An antibody Fv against a HEAT repeat protein

The target is a HEAT repeat domain-containing protein from Micromonosporaceae, and the sequence used may be one domain of it.

Target: MLRNAQGDYARSLKLMRDKDPQLSEDGFHLLTLIAADHIDELIQEYRRDGPHRYWLLELIAGAGSPRAFDVLAEALDHEEESYRSRAEGGLRALDTKEARRLLFERGRRTR

The site is a largely helical surface where acidic side chains lie among aromatic and aliphatic ones. The binder is an antibody Fv, numbered sequentially along each chain. Its residues are called heavy or light.

Starting design: VH: EVQLVESGGGLVQPGGSLRLSCAASGLPYSSLFERWVRQAPGKGLEWVSLINLDGTTSYADSVKGRFIISRHNSKNILYLQMNSLRAEDTAVYFCARHVLPPPTLVWGQGTAVTVSA VL: DIQLTQSPSFLSASVGDRVTITCRASQGDDDLIAWYQQKPGRAPKLLIYAFGLLVSGVPSRFSGSGSGTVFTLTISSLQPEDFATYYCQQLGFRSNTFGQGTKLEIK

The two are predicted to dock like this:
């Protein structure tokens, strides 16, 4: 049941990109509400490697969508520890057979 | 579950200073956005300050130049340094942070600041 | 800056009543209103996100609606735990001002 405009992804993303941290926070929070419904758009934005890339990873990892598996798996090899930690958290939250297997195999490899 | 506990409030004279702290527990991570909101006795809510993940800050006009928000990421503590305090700063100060999943806003119980001669 | 005006400021009602609280913004916007509940001596609790979405765990008797500059919070059948002060907040504008609040008391 829709009581608001559900196509507000573009508006929320524009807010998140605002230089004013109050507006960018509003944009991020709005995106968290609709992240699962717009997971493909969020992944596309993440792959453009533009500003706020880590914030996009947070949205993708928090969406709870199995469609995020490939992005999260790639981020396990990211050069920055924050990306690797968030990707691990996202994969644990998905808790699919594929995610569990990936995390197990990588734990053995990094030993 | 995430819990936030504010401390550092008290009675102070006009022109004085206080430092508020907000300790987070339950999840050992920093939020992307952390904020302070205050409520004067018998009044409504008033946003005070915010800090985002990259350390960018924003302040209400009423506190600019007097208040400084900061955080200690490894300790999960948010601070509000309040200088040049005025009677109109008298309020209960709440910290809040956005958490997920699921998305929600977690608040502390508040710490009272009284500015009185 | 945006100004939010709530009406009524004070409301007395009985358990089981349908209650409506209005929030009027000084500038037009697209349903980016959040609603909070606050009980005396407690921190505010977010009830309704923008887009009219209920926060997880909030009872379905709460609903938000509205468009343009006028927004409402409705409680379809008032329960004893619903007596509190309610605030609206508009997102997406530079000012992070809350409405002045609506105190809902038992009749």
């Amino acid at each position: 049941m829709l009581r608001n405009a559900q196509g507000d992804y573009a508006r929320s993303l524009k807010l998140m990109r605002d230089k004013d941290p109050q507006l960018s926070e509003d944009g991020f929070h709005l995106l968290t509400l609709i992240a699962a419904d717009h997971i493909d758009e969020l992944i596309q934005e993440y792959r453009r490697d533009g500003p706020h890339r880590y914030w996009l990873l947070e949205l993708i990892a928090g969406a709870g969508s199995p469609r995020a598996f490939d992005v999260l798996a790639e981020a396990l090899d990211h050069e920055e520890e924050s990306y690797r930690s968030r990707a691990e958290g996202g994969l644990r939250a998905l808790d699919t057979k594929e995610a569990r297997r990936l995390l197990f195999e990588r734990g053995r490899r990094t030993r | 579950e995430v819990q936030l506990v504010e401390s550092g409030g008290g009675l102070v004279q006009p022109g004085g200073s206080l430092r508020l702290s907000c300790a987070a527990s339950g999840l050992p991570y920093s939020s992307l956005f952390e904020r302070w909101v205050r409520q004067a006795p018998g009044k409504g809510l008033e946003w005070v300050s915010l800090i985002n993940l990259d350390g960018t800050t924003s302040y209400a006009d009423s506190v600019k130049g007097r208040f400084i928000i900061s955080r200690h990421n490894s300790k999960n503590i948010l601070y509000l340094q309040m200088n040049s305090l005025r009677a109109e700063d008298t309020a209960v100060y709440f910290c809040a942070r956005h958490v997920l999943p699921p998305p929600t806003l977690v608040w502390g119980q508040g710490t009272a600041v009284t500015v009185s001669a | 800056d945006i100004q939010l005006t709530q009406s009524p400021s004070f409301l007395s009602a009985s358990v089981g009543d349908r209650v409506t609280i209005t929030c009027r913004a000084s500038q037009g916007d697209d349903d980016l209103i959040a609603w909070y509940q606050q009980k005396p001596g407690r921190a505010p609790k977010l009830l309704i996100y923008a887009f009219g979405l209920l926060v997880s765990g909030v009872p379905s008797r709460f609903s938000g609606s509205g468009s343009g500059t006028v927004f409402t919070l409705t409680i379809s059948s008032l329960q004893p735990e619903d007596f509190a002060t309610y605030y609206c907040q508009q997102l997406g504008f530079r000012s992070n001002t809350f409405g002045q609040g609506t105190k809902l008391e038992i009749k």

All structures and binding effects here come from computation, not measurement. Each mutant is built on the running best, initially the starting design, and compared with it.

The first mutant combines light L53K and light N96Q. Light L53 grazes target L33, and light N96 rests on target Q22. After these replacements, the binder is predicted to bind as before, and neither is kept. The glutamine adds a hydrogen bond to target D26, while the lysine only brushes target L33, I34 and D37. An extra polar contact may merely repay the cost of displacing water.

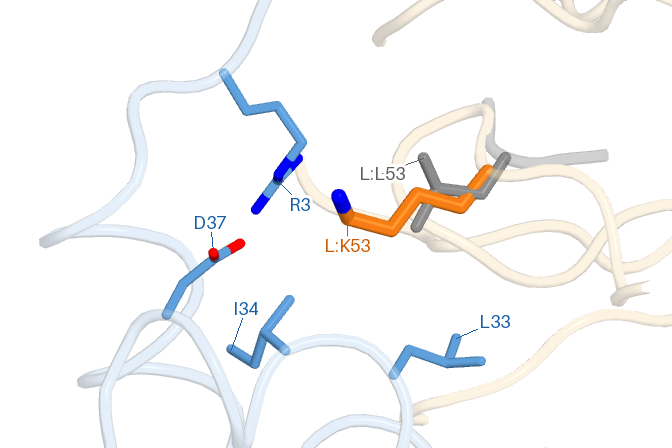
Light L53K near target L33, I34 and D37, with the old side chain gray, the new one orange and the target blue. Dashes in these pictures mark polar contacts in a single prediction; the discussion ignores those that don't recur across predictions.

Next come heavy F33L, D54E and S58N. Heavy F33, in CDR-H1, lies against target S24, E25, F28 and W55, while in CDR-H2 heavy D54 grazes target W55 and heavy S58 meets target P21. The set is predicted to weaken binding and is dropped. The leucine retains only target E25, and the other new residues make glancing contacts. Lost aromatic packing is a plausible cause, though it is not isolated.

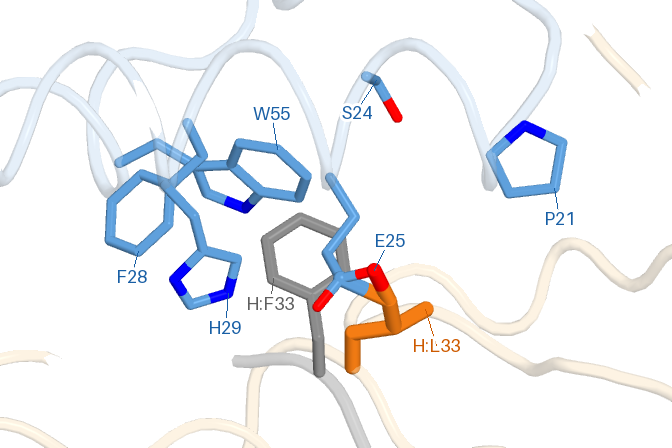
Heavy F33L with target S24, E25, F28 and W55.

Light D31Y and L32D alter CDR-L1, where light D31 skims target R3 and light L32 packs against target R11 and L30. The predicted verdict is unfavorable, and the pair is discarded. No reliable pose emerges, so any explanation is tentative, but a carboxylate may be a poor neighbor for the target's leucine.

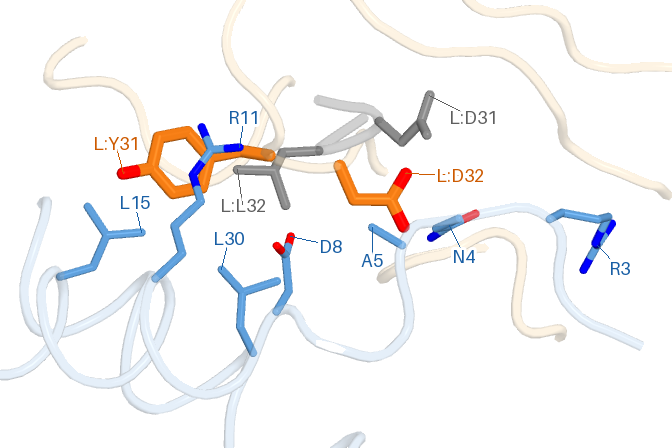
Light D31Y and L32D overlaid on the earlier pose, near target R3, R11 and L30.

Heavy R35Y replaces the CDR-H1 arginine that forms a salt bridge with target E25. After this replacement, the binder is predicted to bind more loosely, so the arginine stays. Tyrosine still touches the glutamate and hydrogen-bonds to it, which suggests that a neutral donor cannot stand in for a positive charge here.

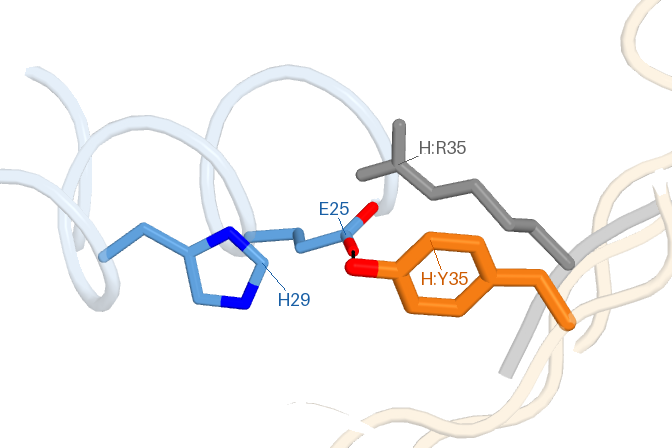
Heavy R35Y with target E25 and H29.

Heavy N52D changes a CDR-H2 residue in faint contact with target P21, S24 and W55. It is predicted to strengthen binding, and the mutant becomes the running best. The aspartate settles against target P21 and W55, while light F51 gains contact with target R3 and light R94 with target L23. Since the side chain hardly changes shape, a subtly better seating of the Fv may be responsible.

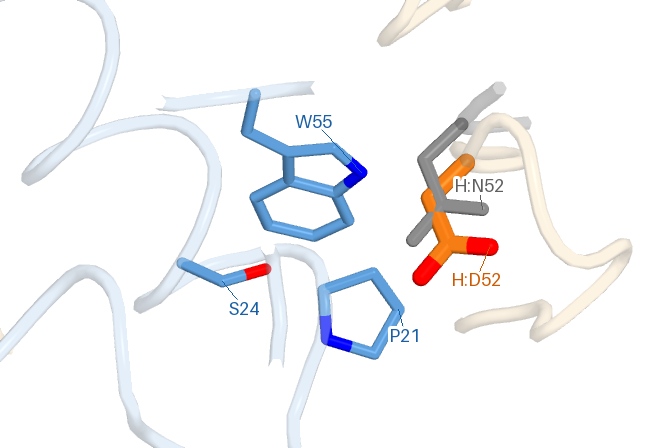
Heavy N52D with target P21, S24 and W55.

Another mutant carries heavy L105F with light L32T and F93D. Heavy L105 has no stable partner, light L32 lies on target R11 and L30, and light F93 brushes target Q22 and L23. The predicted verdict is strongly unfavorable, and nothing is retained. The complex cannot be placed with confidence. Both light replacements remove hydrophobic surface, but the cause remains unresolved.

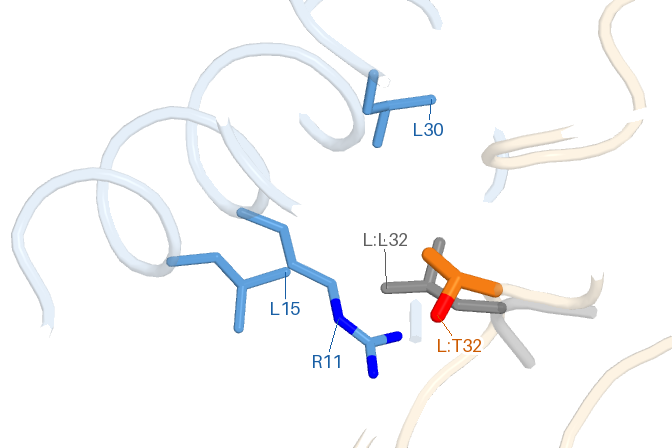
Light L32T overlaid on the earlier pose, near target R11, L15 and L30.

Heavy F33E and L53R are tried with light D31H. Heavy F33 covers its patch around target F28 and W55, heavy L53 grazes target Y54 and W55, and light D31 skims target R3. With these in place, the binder is expected to bind far more loosely, and they are set aside. There is no dependable pose, although an acid facing aromatic rings and target E25 is a reasonable suspect.

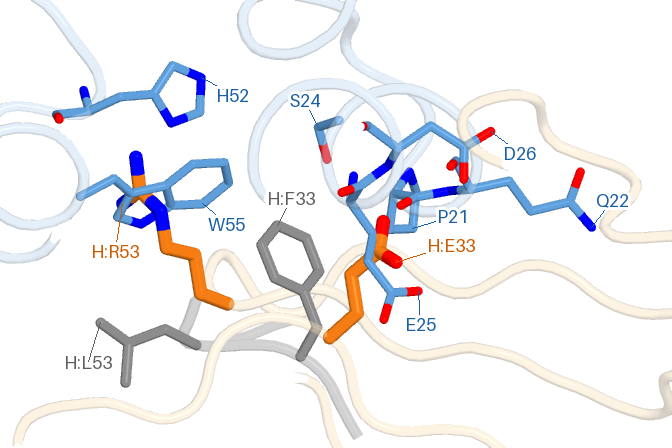
Heavy F33E and L53R overlaid on the earlier pose, near target E25, H52 and W55.

Heavy D52E joins light D30S and N96Y. The old residues respectively pack against target P21 and W55, pair with target R11, and brush target Q22. The combination is predicted to weaken binding greatly and is dropped. A salt bridge is removed and two side chains grow, but without a credible pose these effects cannot be separated.

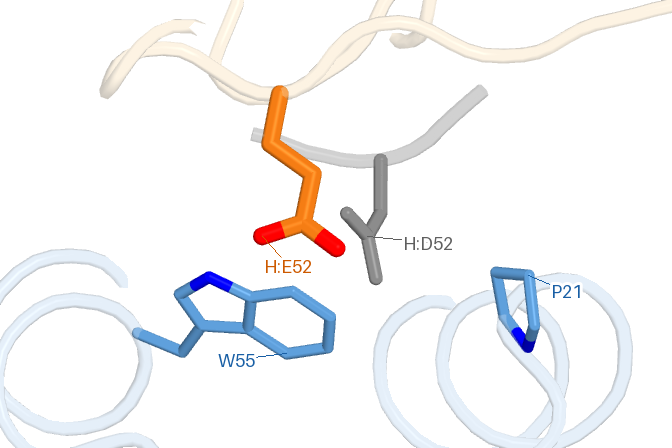
Heavy D52E with target P21 and W55.

Heavy L105V shortens a CDR-H3 residue with no lasting hold on the target. The predicted verdict is neutral, and leucine stays. Valine just reaches target H29, heavy R35 adds packing against target E25, and light R94 loses target L23. The position seems peripheral enough to accept either aliphatic residue.

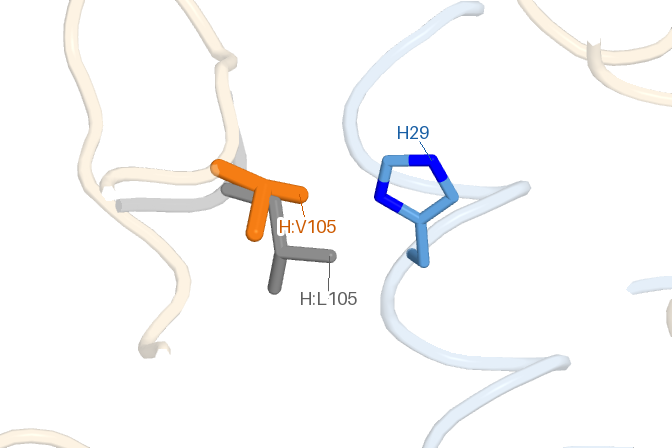
Heavy L105V with target H29.

Heavy F33L returns, now with light S95K. The phenylalanine spans target S24, E25, F28 and W55, whereas the serine only grazes target Q22. After both replacements, the binder is predicted to bind much more loosely, and neither is kept. No trustworthy pose is found. Two mutants predicted to be weaker now share heavy F33L, which implicates it without clearing its companions.

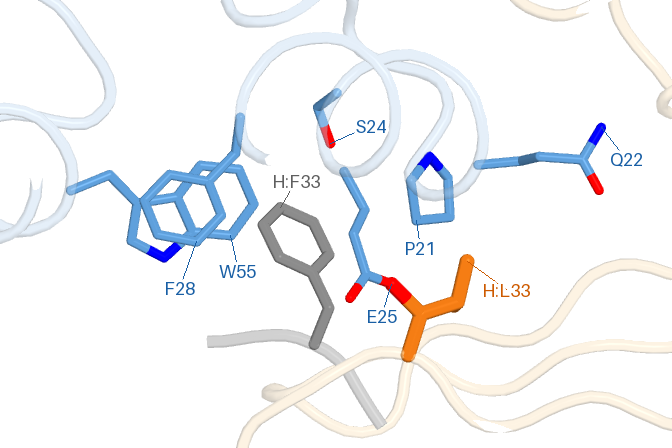
Heavy F33L with target E25, F28 and W55.

Light L91H replaces a CDR-L3 leucine resting on target D26. It is predicted to weaken binding and is not adopted. The histidine hydrogen-bonds to that aspartate, and light N96 gains a bond to target Q22. However, heavy W47 loses target Q22, light Y49 loses target H29, and the salt bridge from light D30 to target R11 breaks. Accommodating the ring appears to shift the Fv at a net cost.

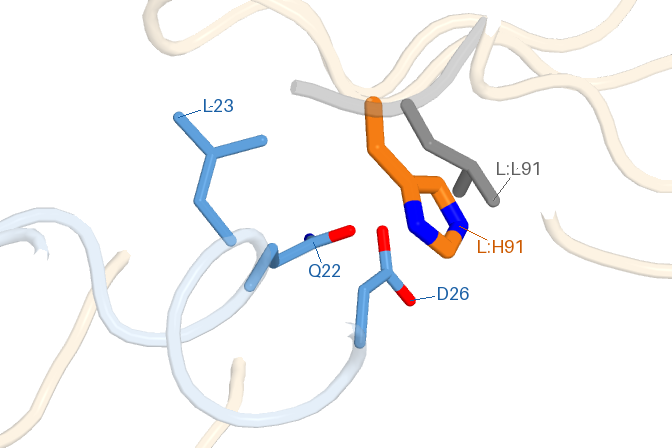
Light L91H near target Q22, L23 and D26, with the old binder overlaid on the new pose.

Heavy R35N and light D31Q replace, respectively, the charged partner of target E25 and a residue skimming target R3. The predicted verdict is strongly unfavorable, and both are discarded. No firm pose is available. Losing the salt bridge would fit the result of heavy R35Y, though the light replacement may contribute.

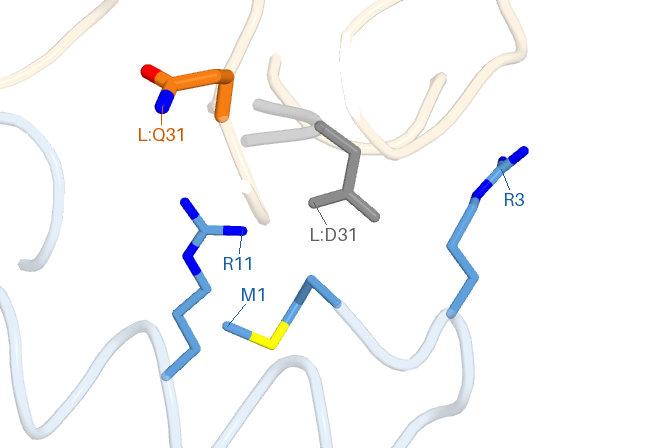
Light D31Q overlaid on the earlier pose, near target M1, R3 and R11.

Heavy D52Q revisits the aspartate lying against target P21 and W55. After this replacement, the binder is expected to bind as before, and aspartate stays. Glutamine preserves both contacts and adds a hydrogen bond to target S24. The negative charge therefore seems dispensable, and packing is what the two residues share.

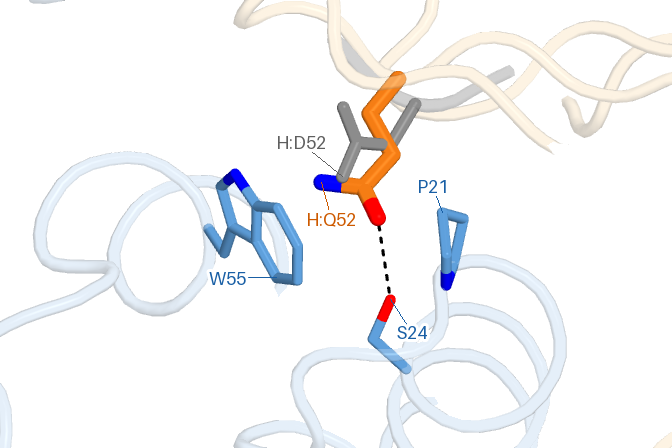
Heavy D52Q with target P21, S24 and W55.

Heavy F33Y adds a hydroxyl to the ring that meets target S24, E25, F28 and W55. It is predicted to weaken binding severely, so phenylalanine remains. The mutant yields no convincing pose. The ring probably occupies a snug space that cannot take a polar extension, consistent with the poor showing of the leucine and glutamate mutants.

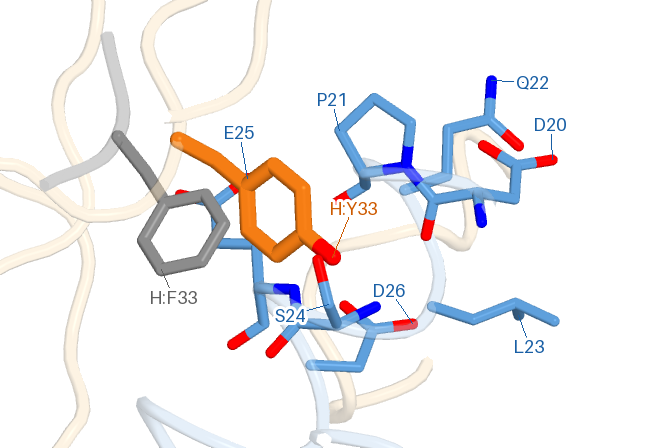
Heavy F33Y overlaid on the earlier pose, near target P21, S24 and E25.

Heavy T56L is paired with heavy L100Y. The threonine, in CDR-H2, rests on target P21, and the leucine, in CDR-H3, on target F28, T32 and G62. The predicted verdict is favorable, and this becomes the running best. The tyrosine packs against target T32, L59 and G62 and hydrogen-bonds to the glycine's backbone, while heavy P101 also reaches that glycine. Heavy L56 only grazes target K19 and P21, and the salt bridge to target R11 is lost. A broad ring lying where glycine leaves room is the likelier source of the gain, though it is not tested alone.

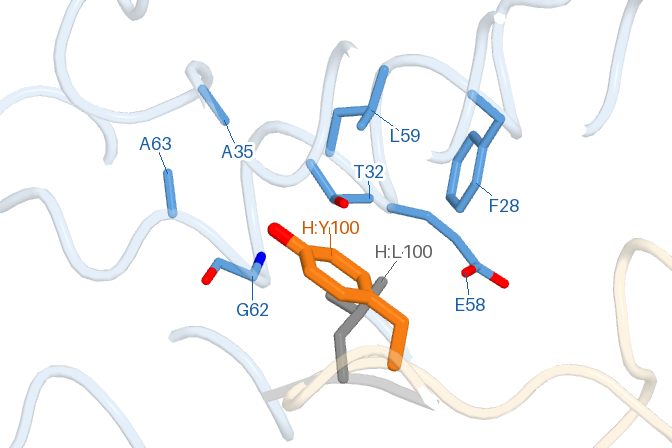
Heavy L100Y with target T32, L59 and G62.

Heavy S30P and L56N come with light L32F. Heavy S30 skims target E58, heavy L56 grazes target K19 and P21, and light L32 lies on target L30. After these replacements, the binder is predicted to bind tighter, and all are carried into the running best. The proline meets target Y54 and S82, the asparagine target K19, and the phenylalanine target L2 and D26. Heavy D54 also gains a hydrogen bond to target H52. Broader packing and a stiffer CDR-H1 may both help, but the credit cannot be divided.

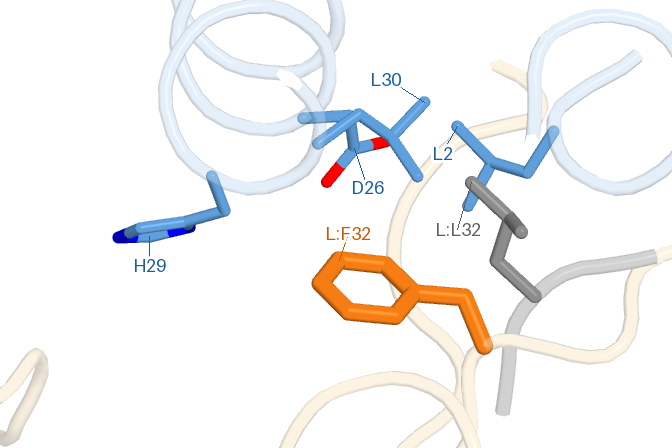
Light L32F with target L2, D26, H29 and L30.

Heavy P101N replaces the CDR-H3 proline resting on target G62. It is predicted to weaken binding sharply, and proline is retained. The asparagine merely brushes target R86, and heavy H98 loses its packing against target F28, although heavy N56 gains target P21. The proline probably shapes the loop as well as supplying a contact.

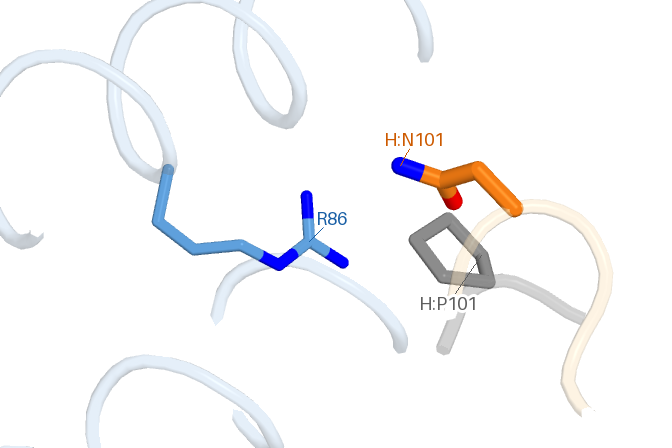
Heavy P101N near target R86, with the old binder overlaid on the new pose.

Heavy Y100F is combined with light L91G and R94G. The tyrosine now touches target F28, T32, E58 and G62, bonds to that glycine's backbone, and uses its own backbone to bond to target R86. Light L91 grazes target L2 and D26, and light R94 target Q22. The predicted verdict is neutral, and the running best stands. Phenylalanine loses target F28 and the bond to the glycine but keeps the rest, while light F93 gains target H29. Unless opposing effects cancel, the hydroxyl and the two light side chains contribute little.

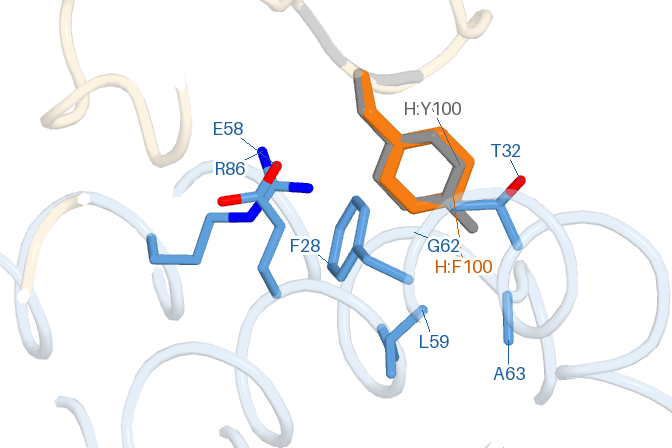
Heavy Y100F with target T32, E58, G62 and R86.

The best design overall carries heavy S30P, N52D, T56N and L100Y with light L32F. Its interface is confidently modelled, and it is predicted to bind far better than the start.

Final design: VH: EVQLVESGGGLVQPGGSLRLSCAASGLPYPSLFERWVRQAPGKGLEWVSLIDLDGNTSYADSVKGRFIISRHNSKNILYLQMNSLRAEDTAVYFCARHVYPPPTLVWGQGTAVTVSA VL: DIQLTQSPSFLSASVGDRVTITCRASQGDDDFIAWYQQKPGRAPKLLIYAFGLLVSGVPSRFSGSGSGTVFTLTISSLQPEDFATYYCQQLGFRSNTFGQGTKLEIK

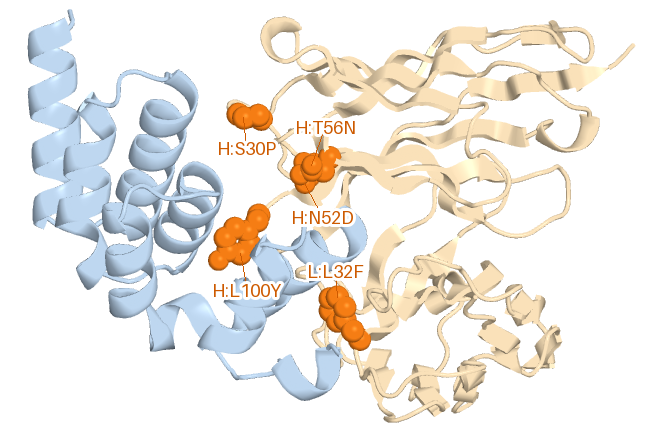
The whole final complex, with the target pale blue, the binder pale orange and side chains that differ from the start as orange spheres.

Against this target, the predictions favor phenylalanine at heavy 33 beside target F28 and W55, arginine at heavy 35 opposite target E25, and proline at heavy 101 against target G62. Heavy 52 does well with aspartate or glutamine packed against target P21 and W55. On evidence from combined replacements, an aromatic ring suits heavy 100, and proline at heavy 30, asparagine at heavy 56 and phenylalanine at light 32 work as a group. The predictions disfavor even an added hydroxyl at heavy 33, neutral residues at heavy 35, asparagine at heavy 101, histidine at light 91 and, less certainly, small polar residues at light 32. Preserving close packing and the charge pair with target E25 appears to matter more than adding hydrogen bonds.